Side-chain swaps in a minibinder against a low molecular weight phosphotyrosine protein phosphatase

The target is a low molecular weight phosphotyrosine protein phosphatase from Burkholderiaceae: MIRQLLVVCTANICRSPVIASVLAECLPGVAVSSAGVAAKAGLPADPVATAVLEARKGFDISGHRSRPLIRSMCEAADLILVMERGQREIIQERFKSAWGKTWTLDAGEDVFDPVGYPRHVYDEWLEHILKKADTWANRVAGINGDSAKA

The starting binder is a 93-residue miniprotein: DEERFRVSEHFVSVTIDWDRDIEDDLEELAEALAKAAKDPDEMIINFRRDGGGYRLSIYIFFEPSEEGRRRALRLIRELARIVARFIRRLARR

Computed backbone of the complex, before any changes:
């Protein structure tokens, strides 16, 4: 059963908080949170990411504050989703407890960081991650549905 | 040492329970499983403390087809054997 899902990117201001918000709405029985492998604490989400997410889905991440990934987050998570293969490598080197439960959101390619690009790049990026998040939400729901059958 | 297999439309899984902590050895186990799993699109390995023991679950996702399901079933059985051998080695230490 997957009860806690952790989404990780580099800075925890764009990719991971957006994806965590999407997955949380798809999986109301799962605690979904986010962190960054090189994040500073306390930064708000990227303003363009916040705006495009609200426009497309109506989700509000304005309360998000970035946080660095720490060992206890990896220990508590049942599944860790990263944006890039390099982030998976970093996590596995730092935390033994992340082995076997850390996977890329998109197996075919890294999810690029849209920060600093024009709005339309964020729009295209968001459509891509919504499809990948839906795939993962269906996988997690399938696992949990079988576990909930007493 | 009871292995419990689940088969669904989109994944197969195995759950293995035992009474030994392998947290310090998870990296070695994950590497062995990754080498054996040469061609799954994605695999989840979940390790959890469970009461007085430990639980490992492996999930292999596949495209819904008879061939995809057969490949996933063969792979999950191979991975279960790797886990069983790994646990037996640790028991000898």
């Amino acid at each position: 059963m997957i009860r806690q899902l952790l989404v990780v990117c580099t800075a925890n201001i764009c990719r991971s908080p957006v994806i965590a918000s999407v997955l949380a709405e798809c999986l109301p029985g799962v605690a979904v949170s986010s962190a960054g492998v090189a994040a500073k604490a306390g930064l708000p989400a990227d303003p363009v990411a916040t705006a495009v997410l609200e426009a497309r889905k109506g989700f509000d991440i304005s309360g998000h504050r970035s946080r660095p990934l720490i060992r206890s987050m990896c220990e508590a998570a049942d599944l860790i989703l990263v944006m890039e293969r390099g982030q998976r490598e970093i996590i596995q080197e730092r935390f033994k407890s992340a082995w076997g439960k850390t996977w890329t959101l998109d197996a075919g390619e890294d999810v690029f960081d849209p920060v600093g690009y024009p709005r339309h790049v964020y729009d295209e990026w968001l459509e891509h991650i919504l499809k990948k998040a839906d795939t993962w939400a269906n996988r997690v729901a399938g696992i949990n549905g079988d576990s909930a059958k007493a | 040492d009871e292995e419990r297999f689940r088969v669904s439309e989109h994944f197969v899984s195995v759950t293995i329970d035992w009474d030994r902590d392998i947290e310090d050895d998870l990296e070695e186990l994950a590497e062995a499983l990754a080498k054996a799993a040469k061609d799954p699109d994605e695999m989840i390995i979940n390790f959890r403390r469970d009461g007085g023991g430990y639980r490992l679950s492996i999930y292999i996702f596949f495209e819904p087809s008879e061939e995809g399901r057969r490949r996933a079933l063969r792979l999950i059985r191979e991975l279960a054997r790797i886990v069983a051998r790994f646990i037996r080695r640790l028991a000898r230490r």

The site on the target includes a helix and loop running from Lys96 to Lys101, strand residues Leu79 and Trp103, and an acidic stretch from Glu75 to Asp78. The target's N-terminus and a helical face from Trp136 to Ile143 complete it. Everything said here about structures and binding outcomes comes from computational prediction, with nothing measured. The starting design has no reliably predicted pose, and it serves as the first running best.

1. Applied to the running best, Y59D is predicted to disfavor binding. The swap replaces an aromatic ring on binder strand 4 with a short carboxylate. Neither version docks convincingly, so there are no contacts to compare, though aspartate's low strand propensity could contribute. The starting design stays.

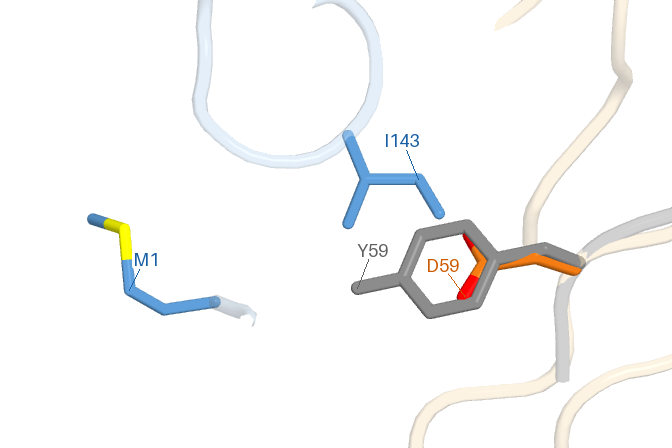
Y59D with target Met1 and Ile143, showing the old side chain in gray, the new one in orange and target residues in blue. The close-ups each come from a single predicted structure, whose polar contacts are dashed; the text counts only contacts that most of the models share.

2. If I44K/I45V is made, predicted binding is poorer. On binder strand 3, one isoleucine becomes charged and its neighbor loses a carbon. The pose is uncertain before and after. Losing hydrophobic surface is a plausible cost, but the two effects cannot be separated. Both isoleucines stay.

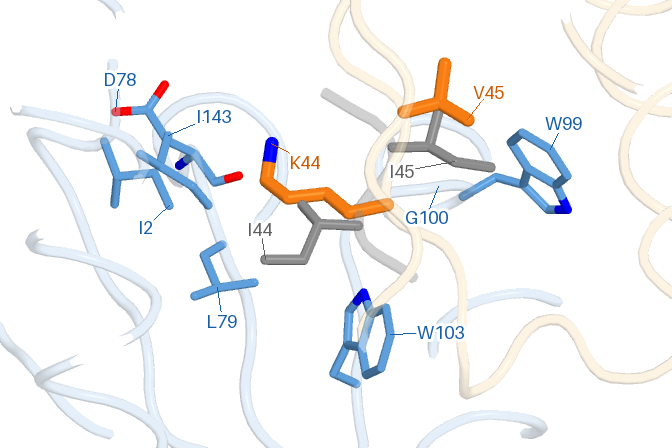
I44K/I45V with target residues including Leu79, Trp99, Gly100 and Trp103.

3. Compared with the running best, the A34K/F62H variant is predicted to bind better. The binder now has a credible pose, in which its Lys34, on helix 1, just grazes target Gln92, while its His62, in a loop, makes no consistent contact. So little contact does not explain the gain, and neither swap can be credited alone. Both carry forward.

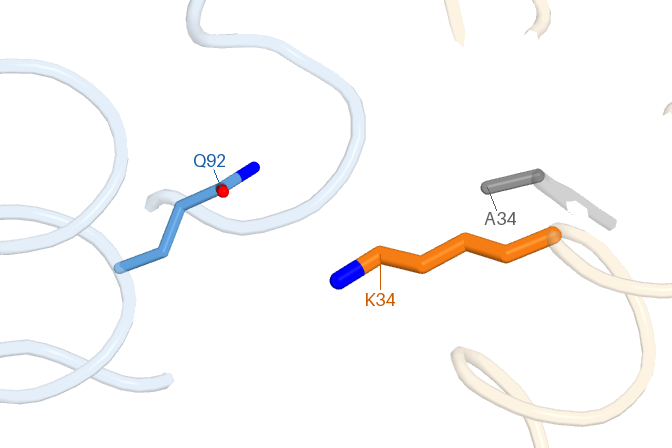
A34K with target Gln92.

4. Adding M43H to the binder is expected to weaken binding. Binder Met43, on strand 3, makes a backbone hydrogen bond to target Trp103, and with histidine there the pose becomes uncertain. Histidine has the same backbone groups, so any effect on that bond is presumably indirect and may depend on the surrounding sequence. Met43 stays.

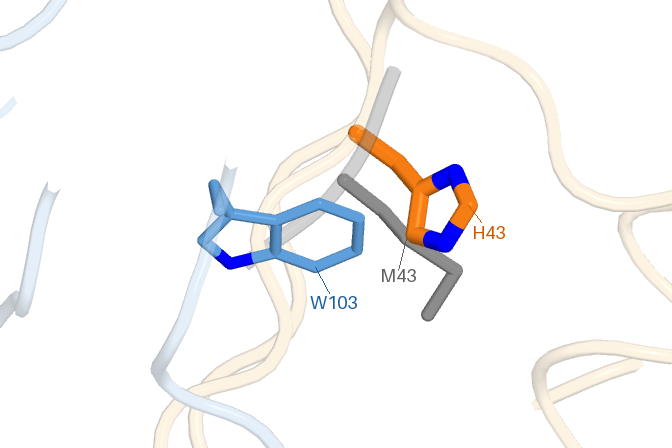
M43H with target Trp103.

5. Predicted affinity after M43F is reduced. An aromatic ring might seem a natural partner for target Trp103, but the modelled interaction of binder Met43 is a backbone hydrogen bond, and the phenylalanine variant cannot be placed reliably. Hydrophobicity alone does not appear sufficient here, and the swap is dropped.

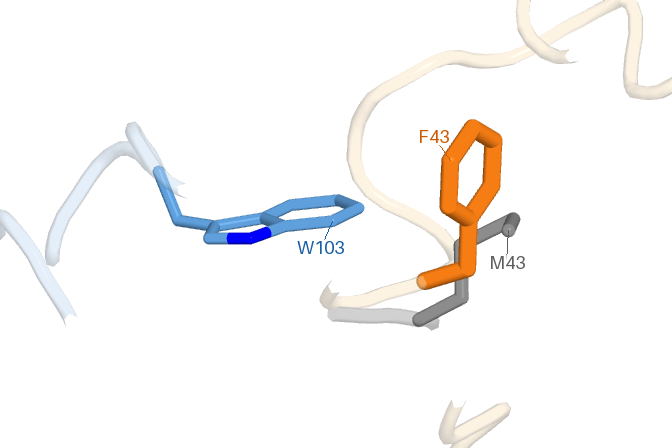
M43F with target Trp103.

6. Applied to the running best, P40A disfavors binding in the prediction. Binder Pro40 sits in the loop before strand 3 and rests against target Trp103. With alanine, no dependable pose emerges. Proline both offers a nonpolar ring to the indole and restricts its own loop, so either loss could matter. Pro40 stays.

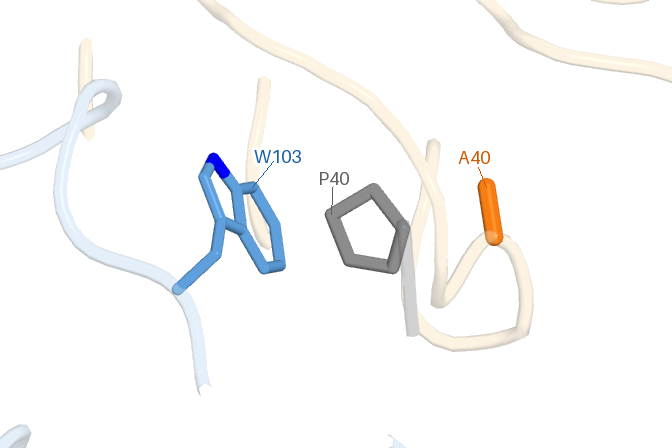
P40A with target Trp103.

7. If I44T is made, binding is expected to be far poorer. Binder Ile44 nestles against target Leu79 and Trp136, whereas the threonine variant has no trustworthy pose. Threonine keeps the beta branch but is smaller and carries a hydroxyl, which suggests that this patch needs nonpolar bulk. Ile44 stays.

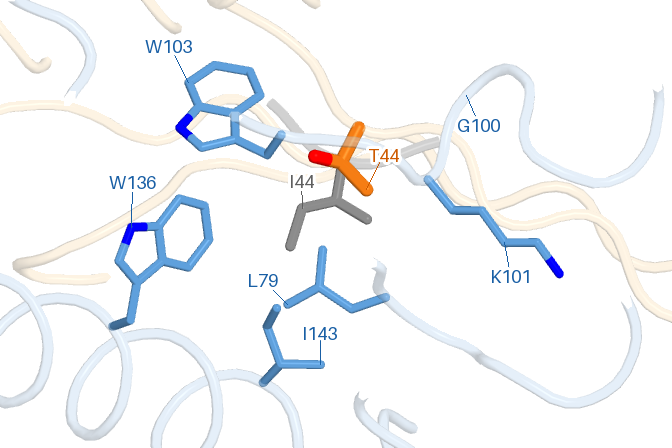
I44T with target residues including Leu79, Lys101, Trp103 and Trp136.

8. Set against the running best, the Y59T variant is computed to bind far worse. Binder Tyr59 hydrogen-bonds to the backbone of target Met1 and lies against target Ile143. With threonine, the docking becomes uncertain. Threonine suits strands and also has a hydroxyl, so the likely losses are tyrosine's reach and ring surface, which aspartate also lacks in candidate 1. Tyr59 stays.

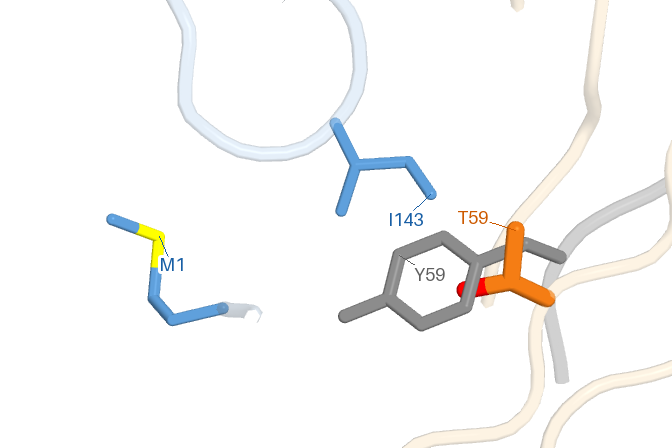
Y59T with target Met1 and Ile143.

9. Adding I87A should, by prediction, make binding tighter. Position 87 is on binder helix 2, and neither side chain makes a lasting contact with the target. Elsewhere, binder Ala37 now touches target Trp99, and binder Asn46 gains a hydrogen bond to target Asp78. A smaller, helix-friendly residue may let the fold settle differently, though that is an inference. I87A carries forward.

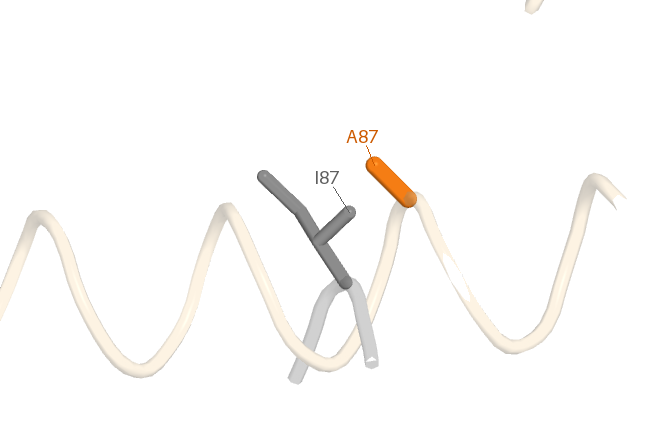
I87A, with no target residue close enough to draw.

10. Computed affinity after L26Y/E27L is reduced. On binder helix 1, Leu26 only brushes target Ser97, while Tyr26 packs against it and hydrogen-bonds to its backbone. Binder Leu27 touches target Lys96 as Glu27 does, but without the complementary charge. Farther away, binder Ala37 leaves target Trp99, binder Glu42 loses its salt bridge to target Arg139, and binder Asn46 shifts its hydrogen bond to the backbone of target Asp78. These changes may outweigh the local gain. The pair is dropped, with neither swap isolated as the cause.

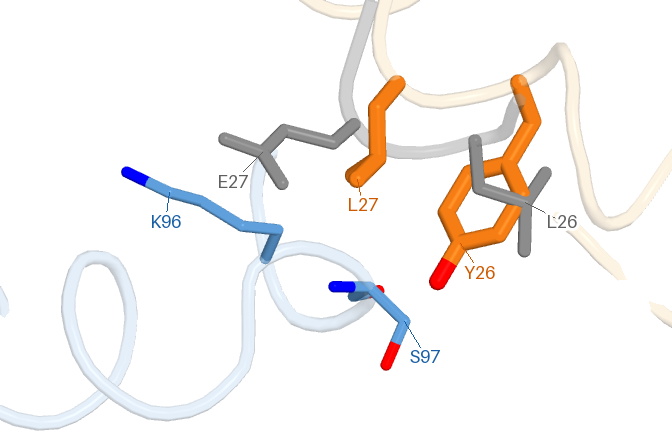
L26Y/E27L with target Lys96 and Ser97.

11. Applied to the running best, I44L is predicted to strongly disfavor binding. Binder Ile44 now lies against target Leu79 and Lys101, but leucine meets target Trp103 instead, and the pose shifts. Target Trp99 loses contact with binder Lys34, Ala37 and Ile45, while picking up binder Ala30. Leucine matches isoleucine in size and is similarly hydrophobic, so shape appears to matter too. Together with candidate 7, this suggests a need for both nonpolar bulk and beta branching. Ile44 stays.

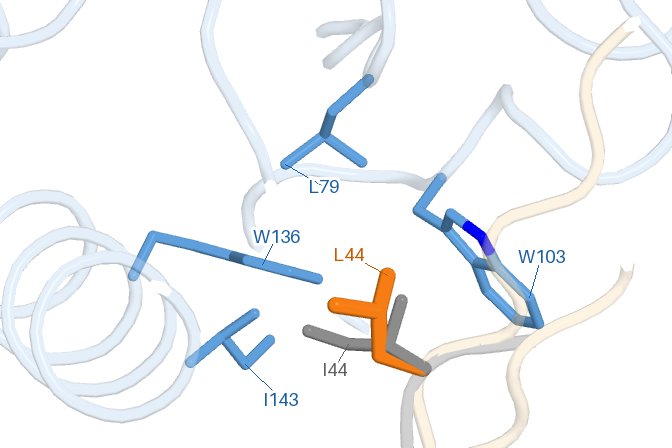
I44L, with the old binder laid onto the new pose, beside target Leu79, Trp103, Trp136 and Ile143.

12. If I44D/I45L is made, modelled binding is far poorer. Alongside Ile44's contacts with target Leu79 and Lys101, binder Ile45 packs against target Trp99 and Gly100 and pairs its backbone with those of target Gly100 and Lys101. The variant has no reliable pose. A carboxylate beside Leu79 is probably costly, and both swaps remove strand-favoring beta branches, although the share due to I45L is unknown. Neither is kept.

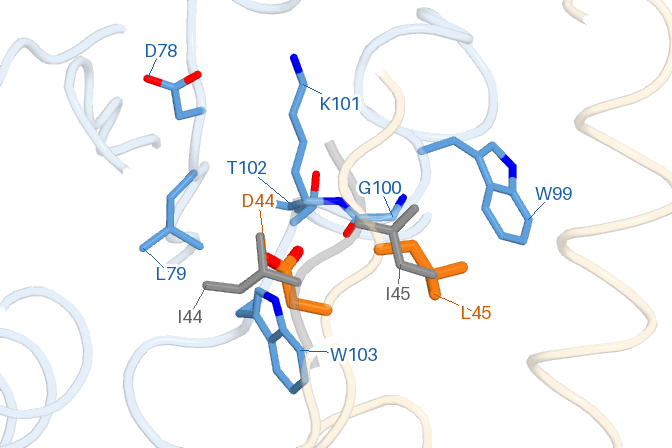
I44D/I45L with target residues including Leu79, Trp99, Gly100 and Lys101.

13. Compared with the running best, the M43H/N46S variant has better predicted binding. Where binder Met43 offers a backbone hydrogen bond to target Trp103, His43 packs against target Trp99 and Trp103. Binder Asn46 touches and hydrogen-bonds to target Asp78 and Lys101, while the smaller Ser46 bonds to the Asp78 backbone and still touches Lys101. Along the same strand, binder Phe47 gains a backbone hydrogen bond to target Lys101, binder Arg48 meets target Ala76, and binder Arg49 pairs backbone to backbone with target Glu75. Binder Ala37 and Glu42 lose their respective contacts with target Trp99 and Arg139. Since M43H alone loses in candidate 4, serine may be letting the strand lie closer, but I87A has also arrived since then and N46S is not tested alone. Both swaps carry forward.

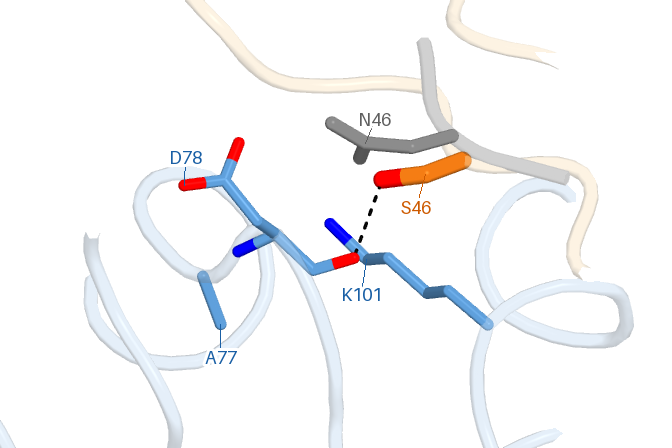
N46S with target Ala77, Asp78 and Lys101.

14. Adding E27D to the binder is expected to tighten binding. On binder helix 1, both glutamate and aspartate sit against target Lys96. The shorter side chain may hold its negative charge more favorably near the lysine, but the unchanged contact does not itself explain the gain. E27D carries forward.

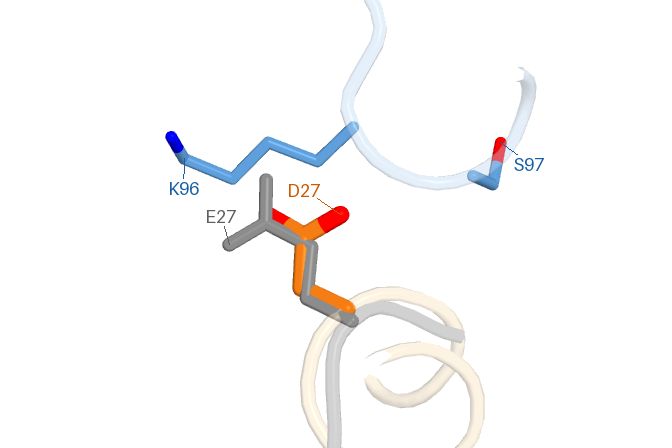
E27D with target Lys96 and Ser97.

15. Predicted affinity after D25Y is reduced. Neither residue at this position on binder helix 1 holds a contact with the target, yet binder Arg49 loses its packing against target Glu75. Trading a small charged group for a large ring may disturb the binder indirectly, by a route the contacts do not reveal. Asp25 stays.

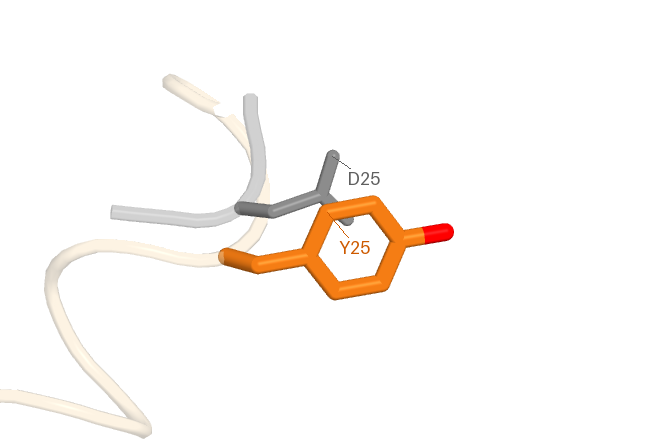
D25Y, with no target residue near enough to show.

16. Applied to the running best, F47K disfavors modelled binding. Binder Phe47, on strand 3, rests on target Ser97. Lysine keeps the backbone hydrogen bond to target Lys101, bonds to the backbones of target Ser97 and Trp99, and packs against Trp99. Binder Ala30 and Leu33 also reach that tryptophan, and binder Phe11 meets target Gly142. However, binder Ile44 and Ser46 stop packing against target Lys101, and binder Arg48 leaves target Ala76. A close fit along strand 3 seems to matter more than the added contacts. Phe47 stays.

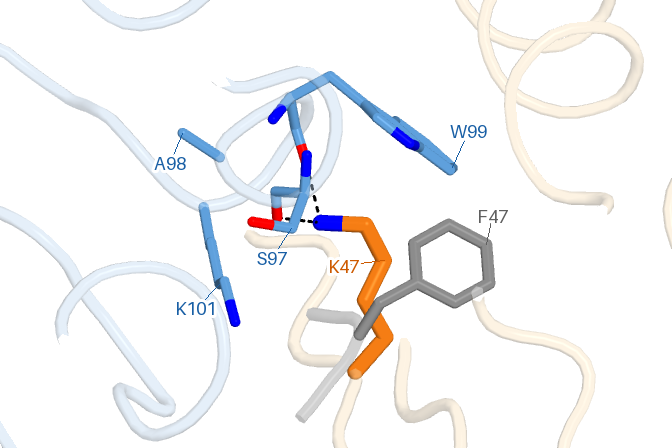
F47K with target Ser97, Ala98, Trp99 and Lys101.

17. If F47Y is made, binding is predicted to be far poorer. Tyrosine keeps phenylalanine's contacts with target Ser97 and Lys101, and binder Phe11 gains one with target Gly142. But binder Arg48 again leaves target Ala76, and binder Arg49 loses both its packing and its backbone pairing with target Glu75. Making room for the hydroxyl may lift the end of the strand away. Phe47 stays.

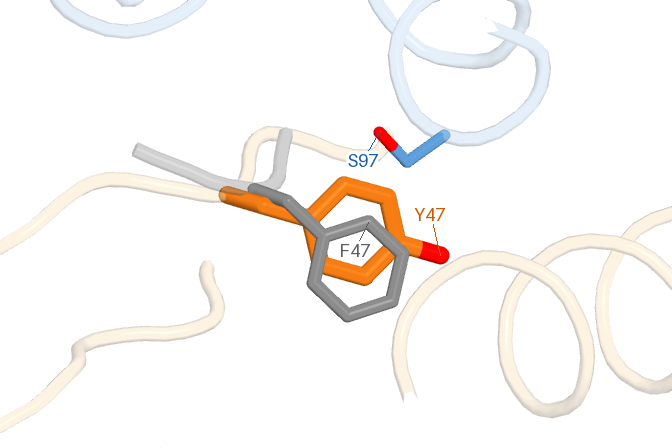
F47Y with target Ser97.

The overall best is candidate 14, which carries E27D/A34K/M43H/N46S/F62H/I87A. It has a confidently modelled interface and is predicted to bind far better than the start.

Its sequence is: DEERFRVSEHFVSVTIDWDRDIEDDLDELAEALKKAAKDPDEHIISFRRDGGGYRLSIYIFHEPSEEGRRRALRLIRELARIVARFARRLARR

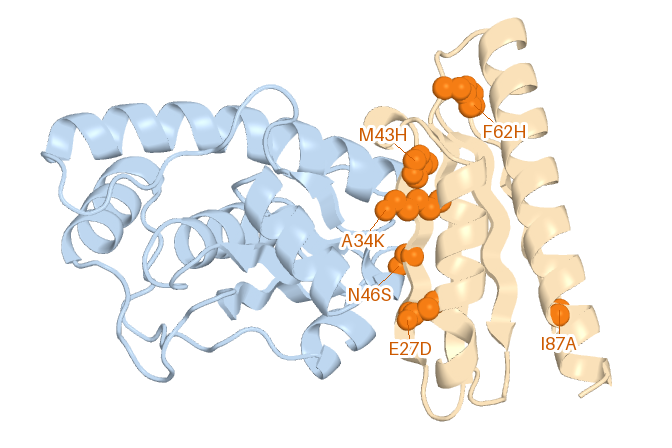
The whole final complex, with the target in pale blue, the binder in pale orange and side chains that differ from the start as orange spheres.

Against this target, the predictions favor a binder strand, here residues 43 to 49, that makes backbone hydrogen bonds from target Trp103, past Gly100 and Lys101, to Glu75. Binder position 44 does best with isoleucine against target Leu79, and position 47 with phenylalanine against target Ser97. Binder Ile45 covers target Trp99 and Gly100, though it is never varied alone, and binder His43 and Ser46 are favored as a pair. At the strand's end, binder Arg48 and Arg49 form salt bridges with target Asp78 and Glu75 respectively, a sensible charge match that no swap tests.

Around that strand, the predictions favor proline at binder position 40 and tyrosine at 59, which reaches the backbone of target Met1 and joins binder Phe11 and Phe61 around target Ile143. On binder helix 1, they favor a short acidic residue at 27 beside target Lys96, and the best design also lays Leu26 and Ala30 on target Ser97 and Lys34 on target Trp99. The binder changes they disfavor are polar or differently branched residues at 44, small polar residues at 59, polar-tipped side chains at 47, and swaps that add local contacts while loosening strand 3.